Biochemist: The target is D,D-heptose 1,7-bisphosphate phosphatase from the Bacteroidota/Chlorobiota group, or possibly one domain of it: MGISRKVKKAVFLDRDGVINELIYNETGMEYEPPHRTEDIKIIKGVAEALGKLRDNGFELFIISNQPDYAKGKTSLDNLSLVRNKFMEILNKDREIVKEDFYCYHHPEGVTDGFSIDCDCRKPKTLSVDKAVNKYEIDRSSSWMIGDRETDIECGINSQLNTILIKNKYNLYHGKVKPDYTADDLFSAAKIILNKKL

The starting binder is a nanobody, numbered sequentially rather than by an antibody scheme: QVQLQESGGGLVQPGGSLRLSCAASGSTYDFHDNGWYRQDPGKGRELVALIVNGRKINYAGSVKGRFTISRDNAKNTVYLEMSSLKPEDTAVYYCNAIGRRRGGDAYLFWGQGTQVTVSS

Where does it sit?

Structural biologist: Mostly on loops. CDR3 runs along the target's N-terminal stretch, S4 to V7, while CDR1 and CDR2 face its D138 to S140 and Q159. A helix carrying the target's D129 and N133 lies nearby. Every structure and binding effect we discuss is computed, not measured.

Biochemist: Each trial edits the best binder so far, the parent. The first combines K56R in CDR2 with A106L in CDR3. What do those residues touch?

Structural biologist: K56 hydrogen-bonds to the target's I156 and Q159 and rests against Q159; A106 pairs backbones with the target's V7. The variant is predicted to bind worse, and its placement is uncertain. Leucine may crowd the backbone pairing, but either edit could be responsible.

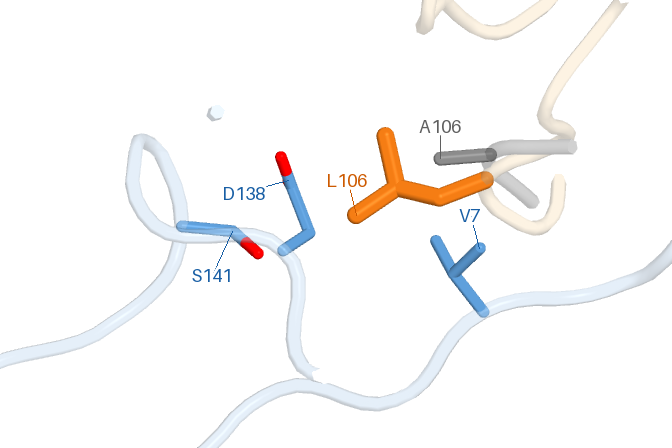
A106L beside the target's V7, D138 and S141, with the old side chain gray, the new one orange and target residues blue. Throughout, dashed lines are the polar contacts of just the one model drawn; a bond that most other predictions lack is treated as absent in the text.

Biochemist: What about Y107F, in CDR3?

Structural biologist: Y107 lies against the target's S4, R5 and K6. Predicted affinity is about unchanged, so the parent stays. The hydroxyl may be dispensable, though the variant has no reliable pose to confirm that.

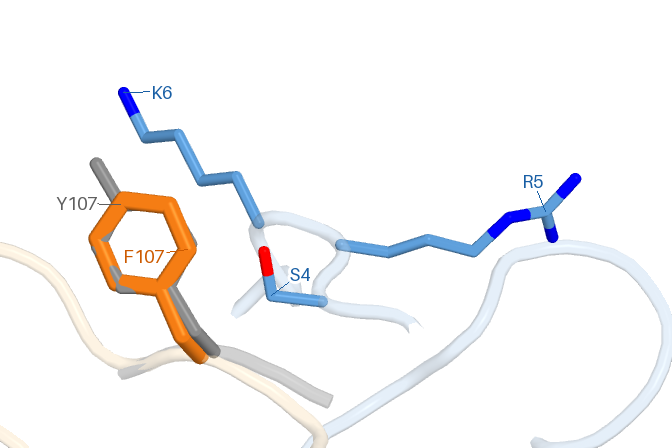
Y107F with the target's S4, R5 and K6.

Biochemist: And A106F on its own?

Structural biologist: This replaces the alanine whose backbone bonds to the target's V7. The calculation disfavors it and finds no convincing binding mode. Since the leucine variant also falls short, I suspect there is little room here.

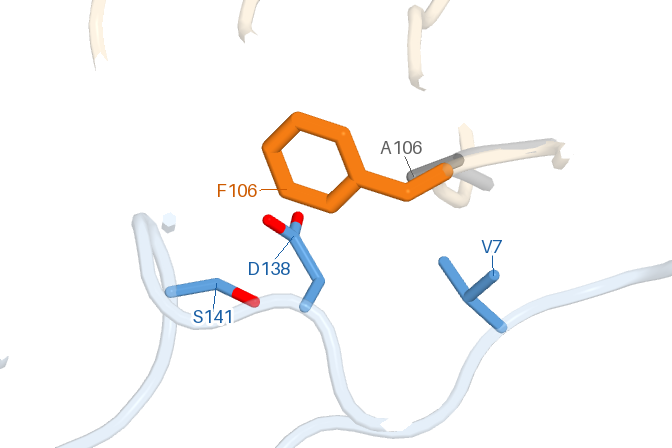
A106F laid onto the parent's pose, near the target's V7, D138 and S141.

Biochemist: How does K56N fare?

Structural biologist: The lysine reaches the target's I156 and Q159. The variant scores level with the parent and is not kept. Asparagine only grazes Q159, and the binder's H32 stops packing against the target's S140, so those contacts apparently contribute little.

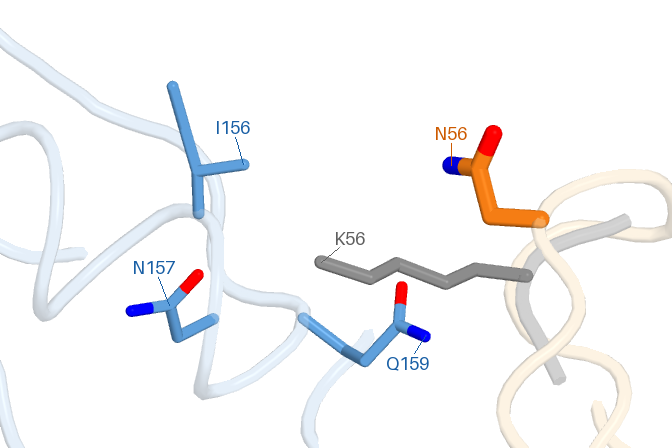
K56N with the target's I156, N157 and Q159.

Biochemist: What happens with Y107K?

Structural biologist: It removes the ring resting on the target's S4 to K6. Predicted affinity is lower, with no dependable pose. A positive charge beside the target's R5 and K6 is plausibly a poor substitute for a flat aromatic face.

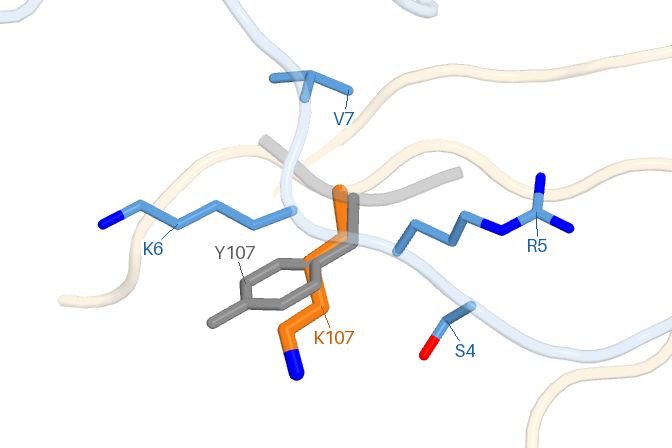
Y107K with the target's S4, R5, K6 and V7.

Biochemist: And Y107L together with L108M?

Structural biologist: Y107 covers that same stretch, and L108 makes a backbone-to-backbone hydrogen bond with the target's R5. The pair scores below the parent and cannot be placed with confidence. Both new residues are hydrophobic, so shape may matter too, though I cannot separate their effects.

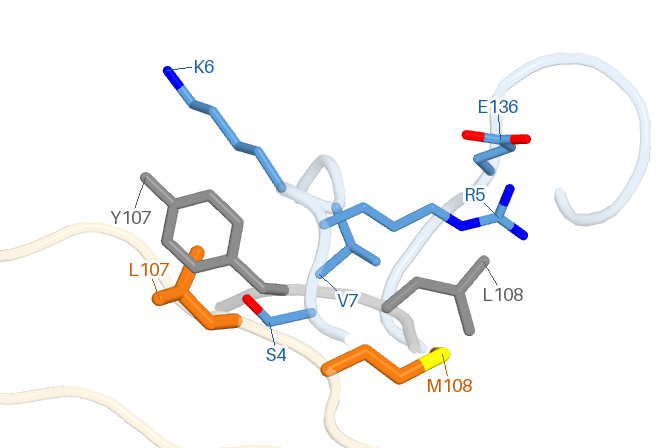
Y107L and L108M with the target's S4 to V7 and E136.

Biochemist: What about Y107W with L108G?

Structural biologist: These alter the same two contacts with the target's N-terminal stretch. The modelled interface deteriorates, and the pose is unresolved. Tryptophan could be too large, or glycine could loosen the backbone that pairs with the target's R5.

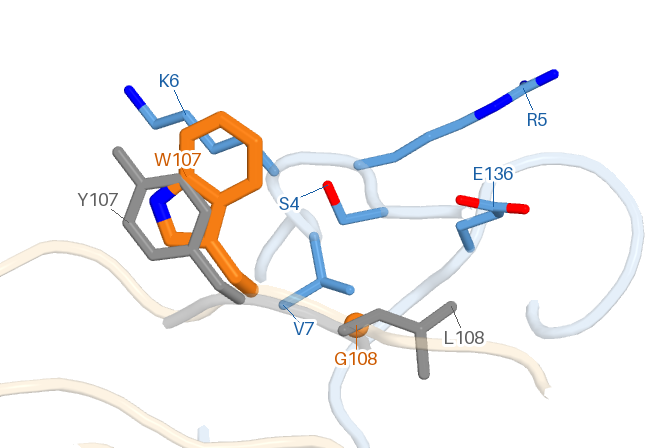
Y107W and L108G with the target's S4 to V7 and E136.

Biochemist: Next is I98A with L108H, both in CDR3.

Structural biologist: I98 nestles against the target's V7 and D138, while L108 bonds to its R5 backbone. This combination is predicted to bind worse. There is no trustworthy pose, but both edits reduce hydrophobic surface near the target's V7, which could be the cost.

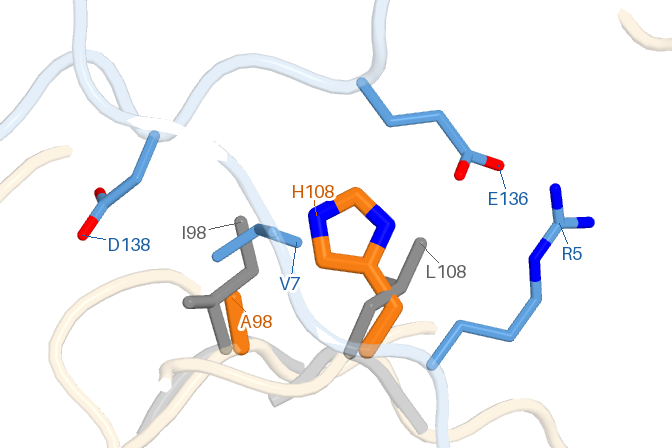
I98A and L108H laid onto the parent's pose, with the target's R5, V7, E136 and D138.

Biochemist: Over in CDR2, what does V52A do?

Structural biologist: V52 sits against the target's R139 and Q159. Alanine is disfavored by the calculation and leaves the placement in doubt. The valine's methyl groups probably fill space against the carbon-rich parts of those long side chains.

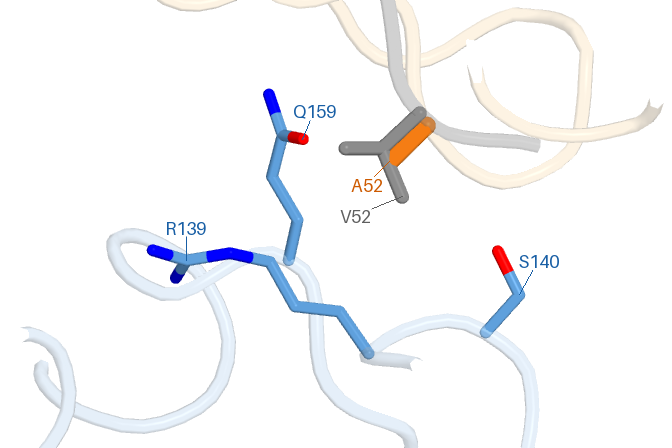
V52A with the target's R139, S140 and Q159.

Biochemist: And its neighbor, with N53R?

Structural biologist: N53 has a backbone hydrogen bond with the target's S140. Predicted affinity barely moves, so the parent remains. Arginine keeps that bond and adds packing on S140, but the binder's H32 loses the target's D138, and V52 loses its R139. The gains and losses may cancel.

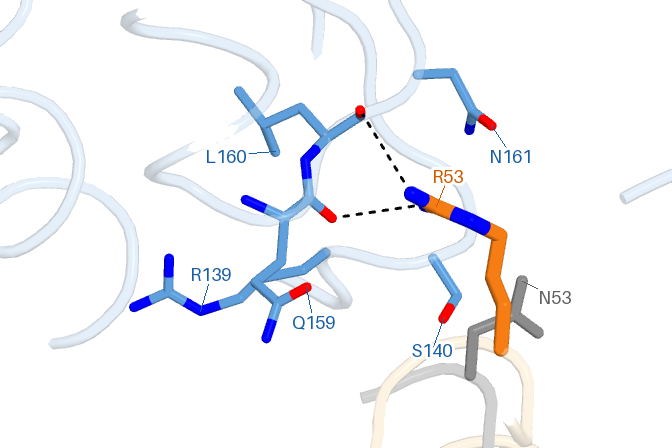
N53R with the target's R139, S140 and Q159 to N161.

Biochemist: What about D33N, in CDR1?

Structural biologist: D33 hydrogen-bonds to the target's S140 and sits close to its D138, another negative charge. The modelled interface improves, and this becomes the parent. N33 now hydrogen-bonds to D138, so a neutral amide of similar size likely turns repulsion into attraction. The binder's H32 trades packing for a hydrogen bond to the target's S140, N53 loses its bond there, and L50 gains contact with the target's R139.

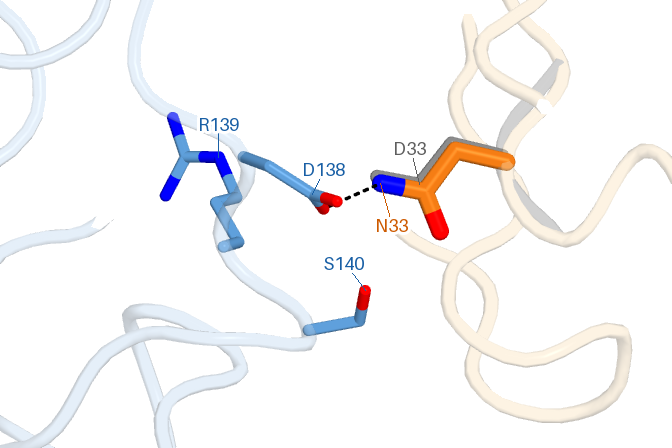
D33N with the target's D138, R139 and S140.

Biochemist: On that parent, how does L108Y do?

Structural biologist: L108 still pairs backbones with the target's R5. Predicted affinity is far lower, and no credible pose emerges. The ring may be too bulky to fit while that pairing holds.

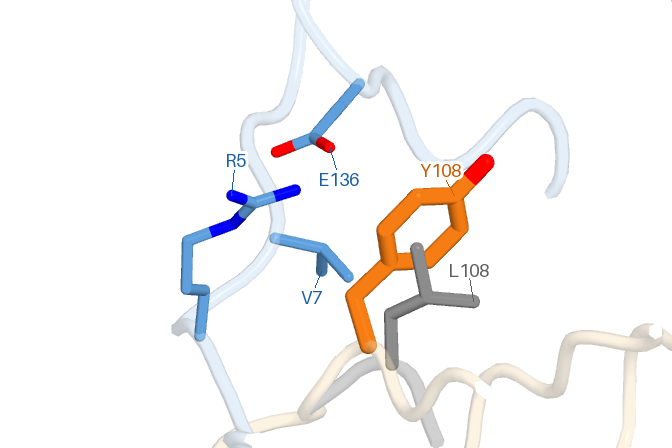
L108Y with the target's R5, V7 and E136.

Biochemist: And L108I?

Structural biologist: The leucine's contact is again that backbone bond to the target's R5. Isoleucine scores above it and is carried forward. It keeps the bond and adds packing against the target's R5 and V7, while the binder's R55 picks up the target's Q159 and N161. Branching close to the backbone favors an extended strand and probably suits this space better.

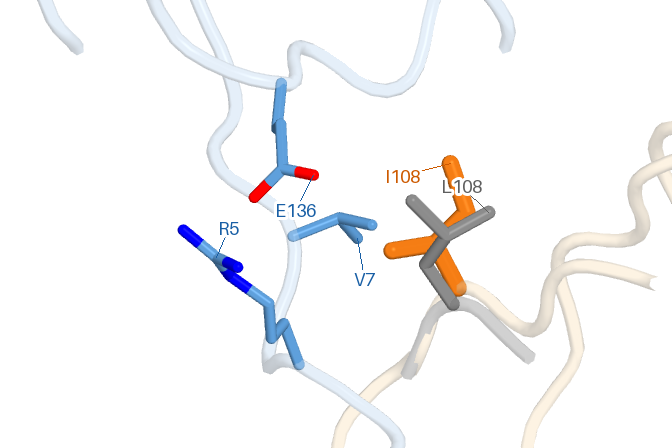
L108I with the target's R5, V7 and E136.

Biochemist: What about K56R with Y107G?

Structural biologist: In this parent, K56 has a backbone hydrogen bond with the target's Q159, and Y107 still covers its S4 to K6. The variant is predicted to bind much worse, with no settled pose. Losing the ring is my main suspect, given the other edits at 107, but K56R is never tested alone.

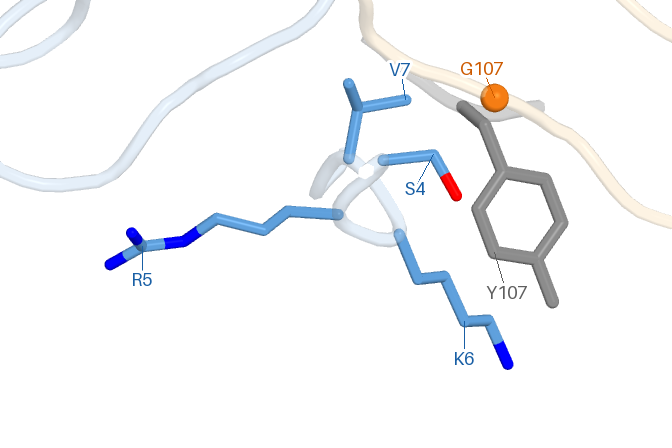
Y107G laid onto the parent's pose, with the target's S4 to V7.

Biochemist: Now L50Y in CDR2, with F109Y in CDR3.

Structural biologist: L50 packs against the target's R139 and Q159, with a backbone hydrogen bond to the latter; F109 touches its S4. The calculation disfavors the pair. Y50 keeps everything but the Q159 packing, and Y109 still touches S4. The binder's L47, R101 and W110 even gain contacts with the target's D129, S4 and E136, respectively, so the contacts do not readily explain the decline.

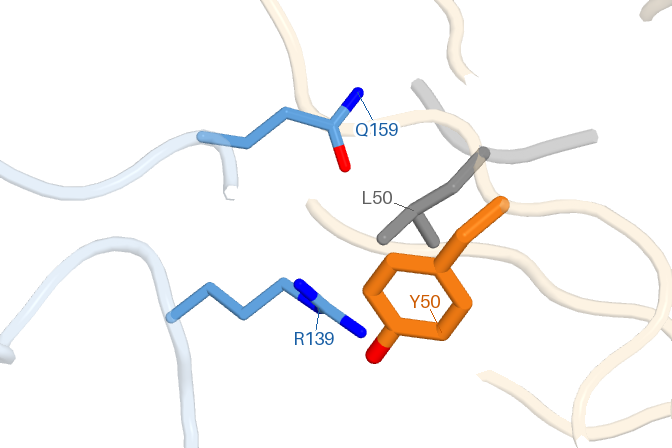
L50Y with the target's R139 and Q159.

Biochemist: And L50Q with the reversion I108L?

Structural biologist: L50 meets the target's R139 and Q159, and I108 its R5 and V7. The modelled interface deteriorates sharply. Q50 finds no stable partner, L108 keeps only the backbone bond, and N33 loses its bond to the target's D138. New contacts from the binder's H32 and R100 apparently cannot compensate. The reversion undoes an earlier gain, so glutamine's share is unclear.

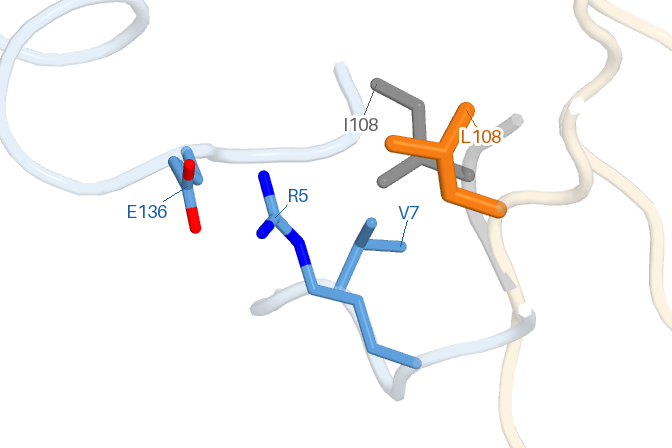
I108L with the target's R5, V7 and E136.

Biochemist: What does L50E do alone?

Structural biologist: It replaces the leucine lying against the target's R139 and Q159. The variant scores far below the parent. Glutamate forms a salt bridge with R139, but the leucine's contacts go, as do N33's bond to the target's D138 and R55's contact with its Q159 and bond to its N161. The ion pair probably cannot repay the lost packing and the cost of pulling a charge out of water.

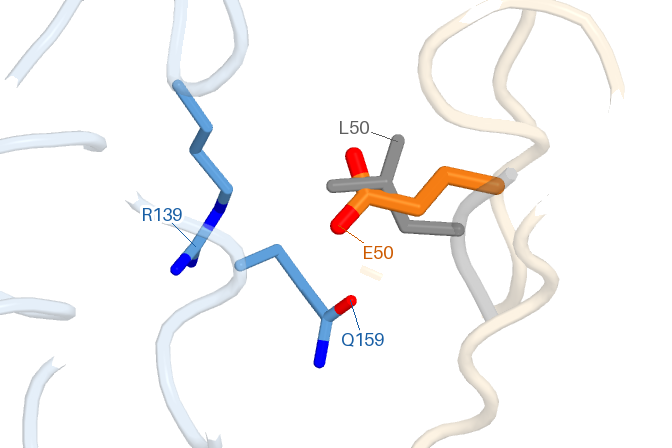
L50E with the target's R139 and Q159.

Biochemist: And L50V with N58G?

Structural biologist: L50 touches the target's R139 and Q159, and N58, also in CDR2, leans on Q159. Predicted affinity is much higher, and both edits are kept. V50 packs against R139, while G58 hardly reaches Q159. The binder's R55 lets go of the target's Q159 and N161, but framework residues engage the target's helix: Y37 and R45 at N133, and L47 at D129. Smaller side chains may let the nanobody settle closer, though neither edit can be credited alone.

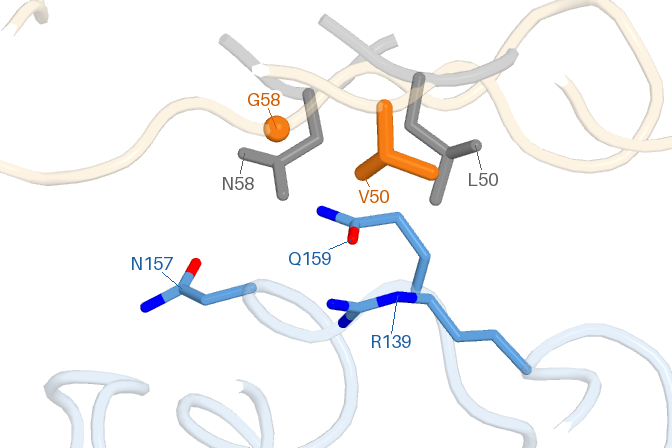
L50V and N58G with the target's R139, N157 and Q159.

Biochemist: Which design comes out best overall?

Structural biologist: That one, carrying D33N, L50V, N58G and L108I. It is predicted to bind far better than the start, with a confidently modelled interface: QVQLQESGGGLVQPGGSLRLSCAASGSTYDFHNNGWYRQDPGKGRELVAVIVNGRKIGYAGSVKGRFTISRDNAKNTVYLEMSSLKPEDTAVYYCNAIGRRRGGDAYIFWGQGTQVTVSS

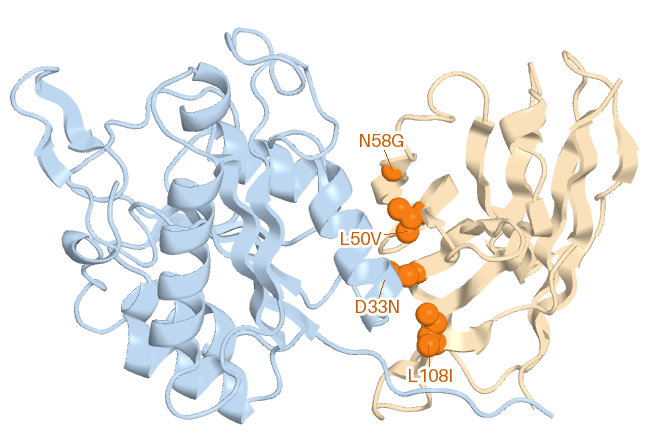
The final complex, with the target pale blue, the binder pale orange and the side chains that differ from the start as orange spheres.

Biochemist: So what does this target want from a binder?

Structural biologist: The predictions favor a CDR3 that pairs backbones with the target's R5 and V7. That goes with a small residue at binder position 106, tyrosine or perhaps phenylalanine at 107, and isoleucine at 108. In the final model, the binder's I98 also packs on the target's V7, and D105 forms a salt bridge with its K6.

Facing the target's D138, they favor a neutral hydrogen-bonding residue such as asparagine at binder position 33. Against the target's R139, they favor compact hydrophobic side chains: valine at 52, and valine at 50 together with glycine at 58, a combination that accompanies framework contact with the target's helix. Binder positions 53 and 56 each tolerate a substitution without predicted gain.

The calculations argue against a large ring at 106 or 108, losing the ring at 107, trimming 52, and acidic residues at 33 or 50, even where a salt bridge can form.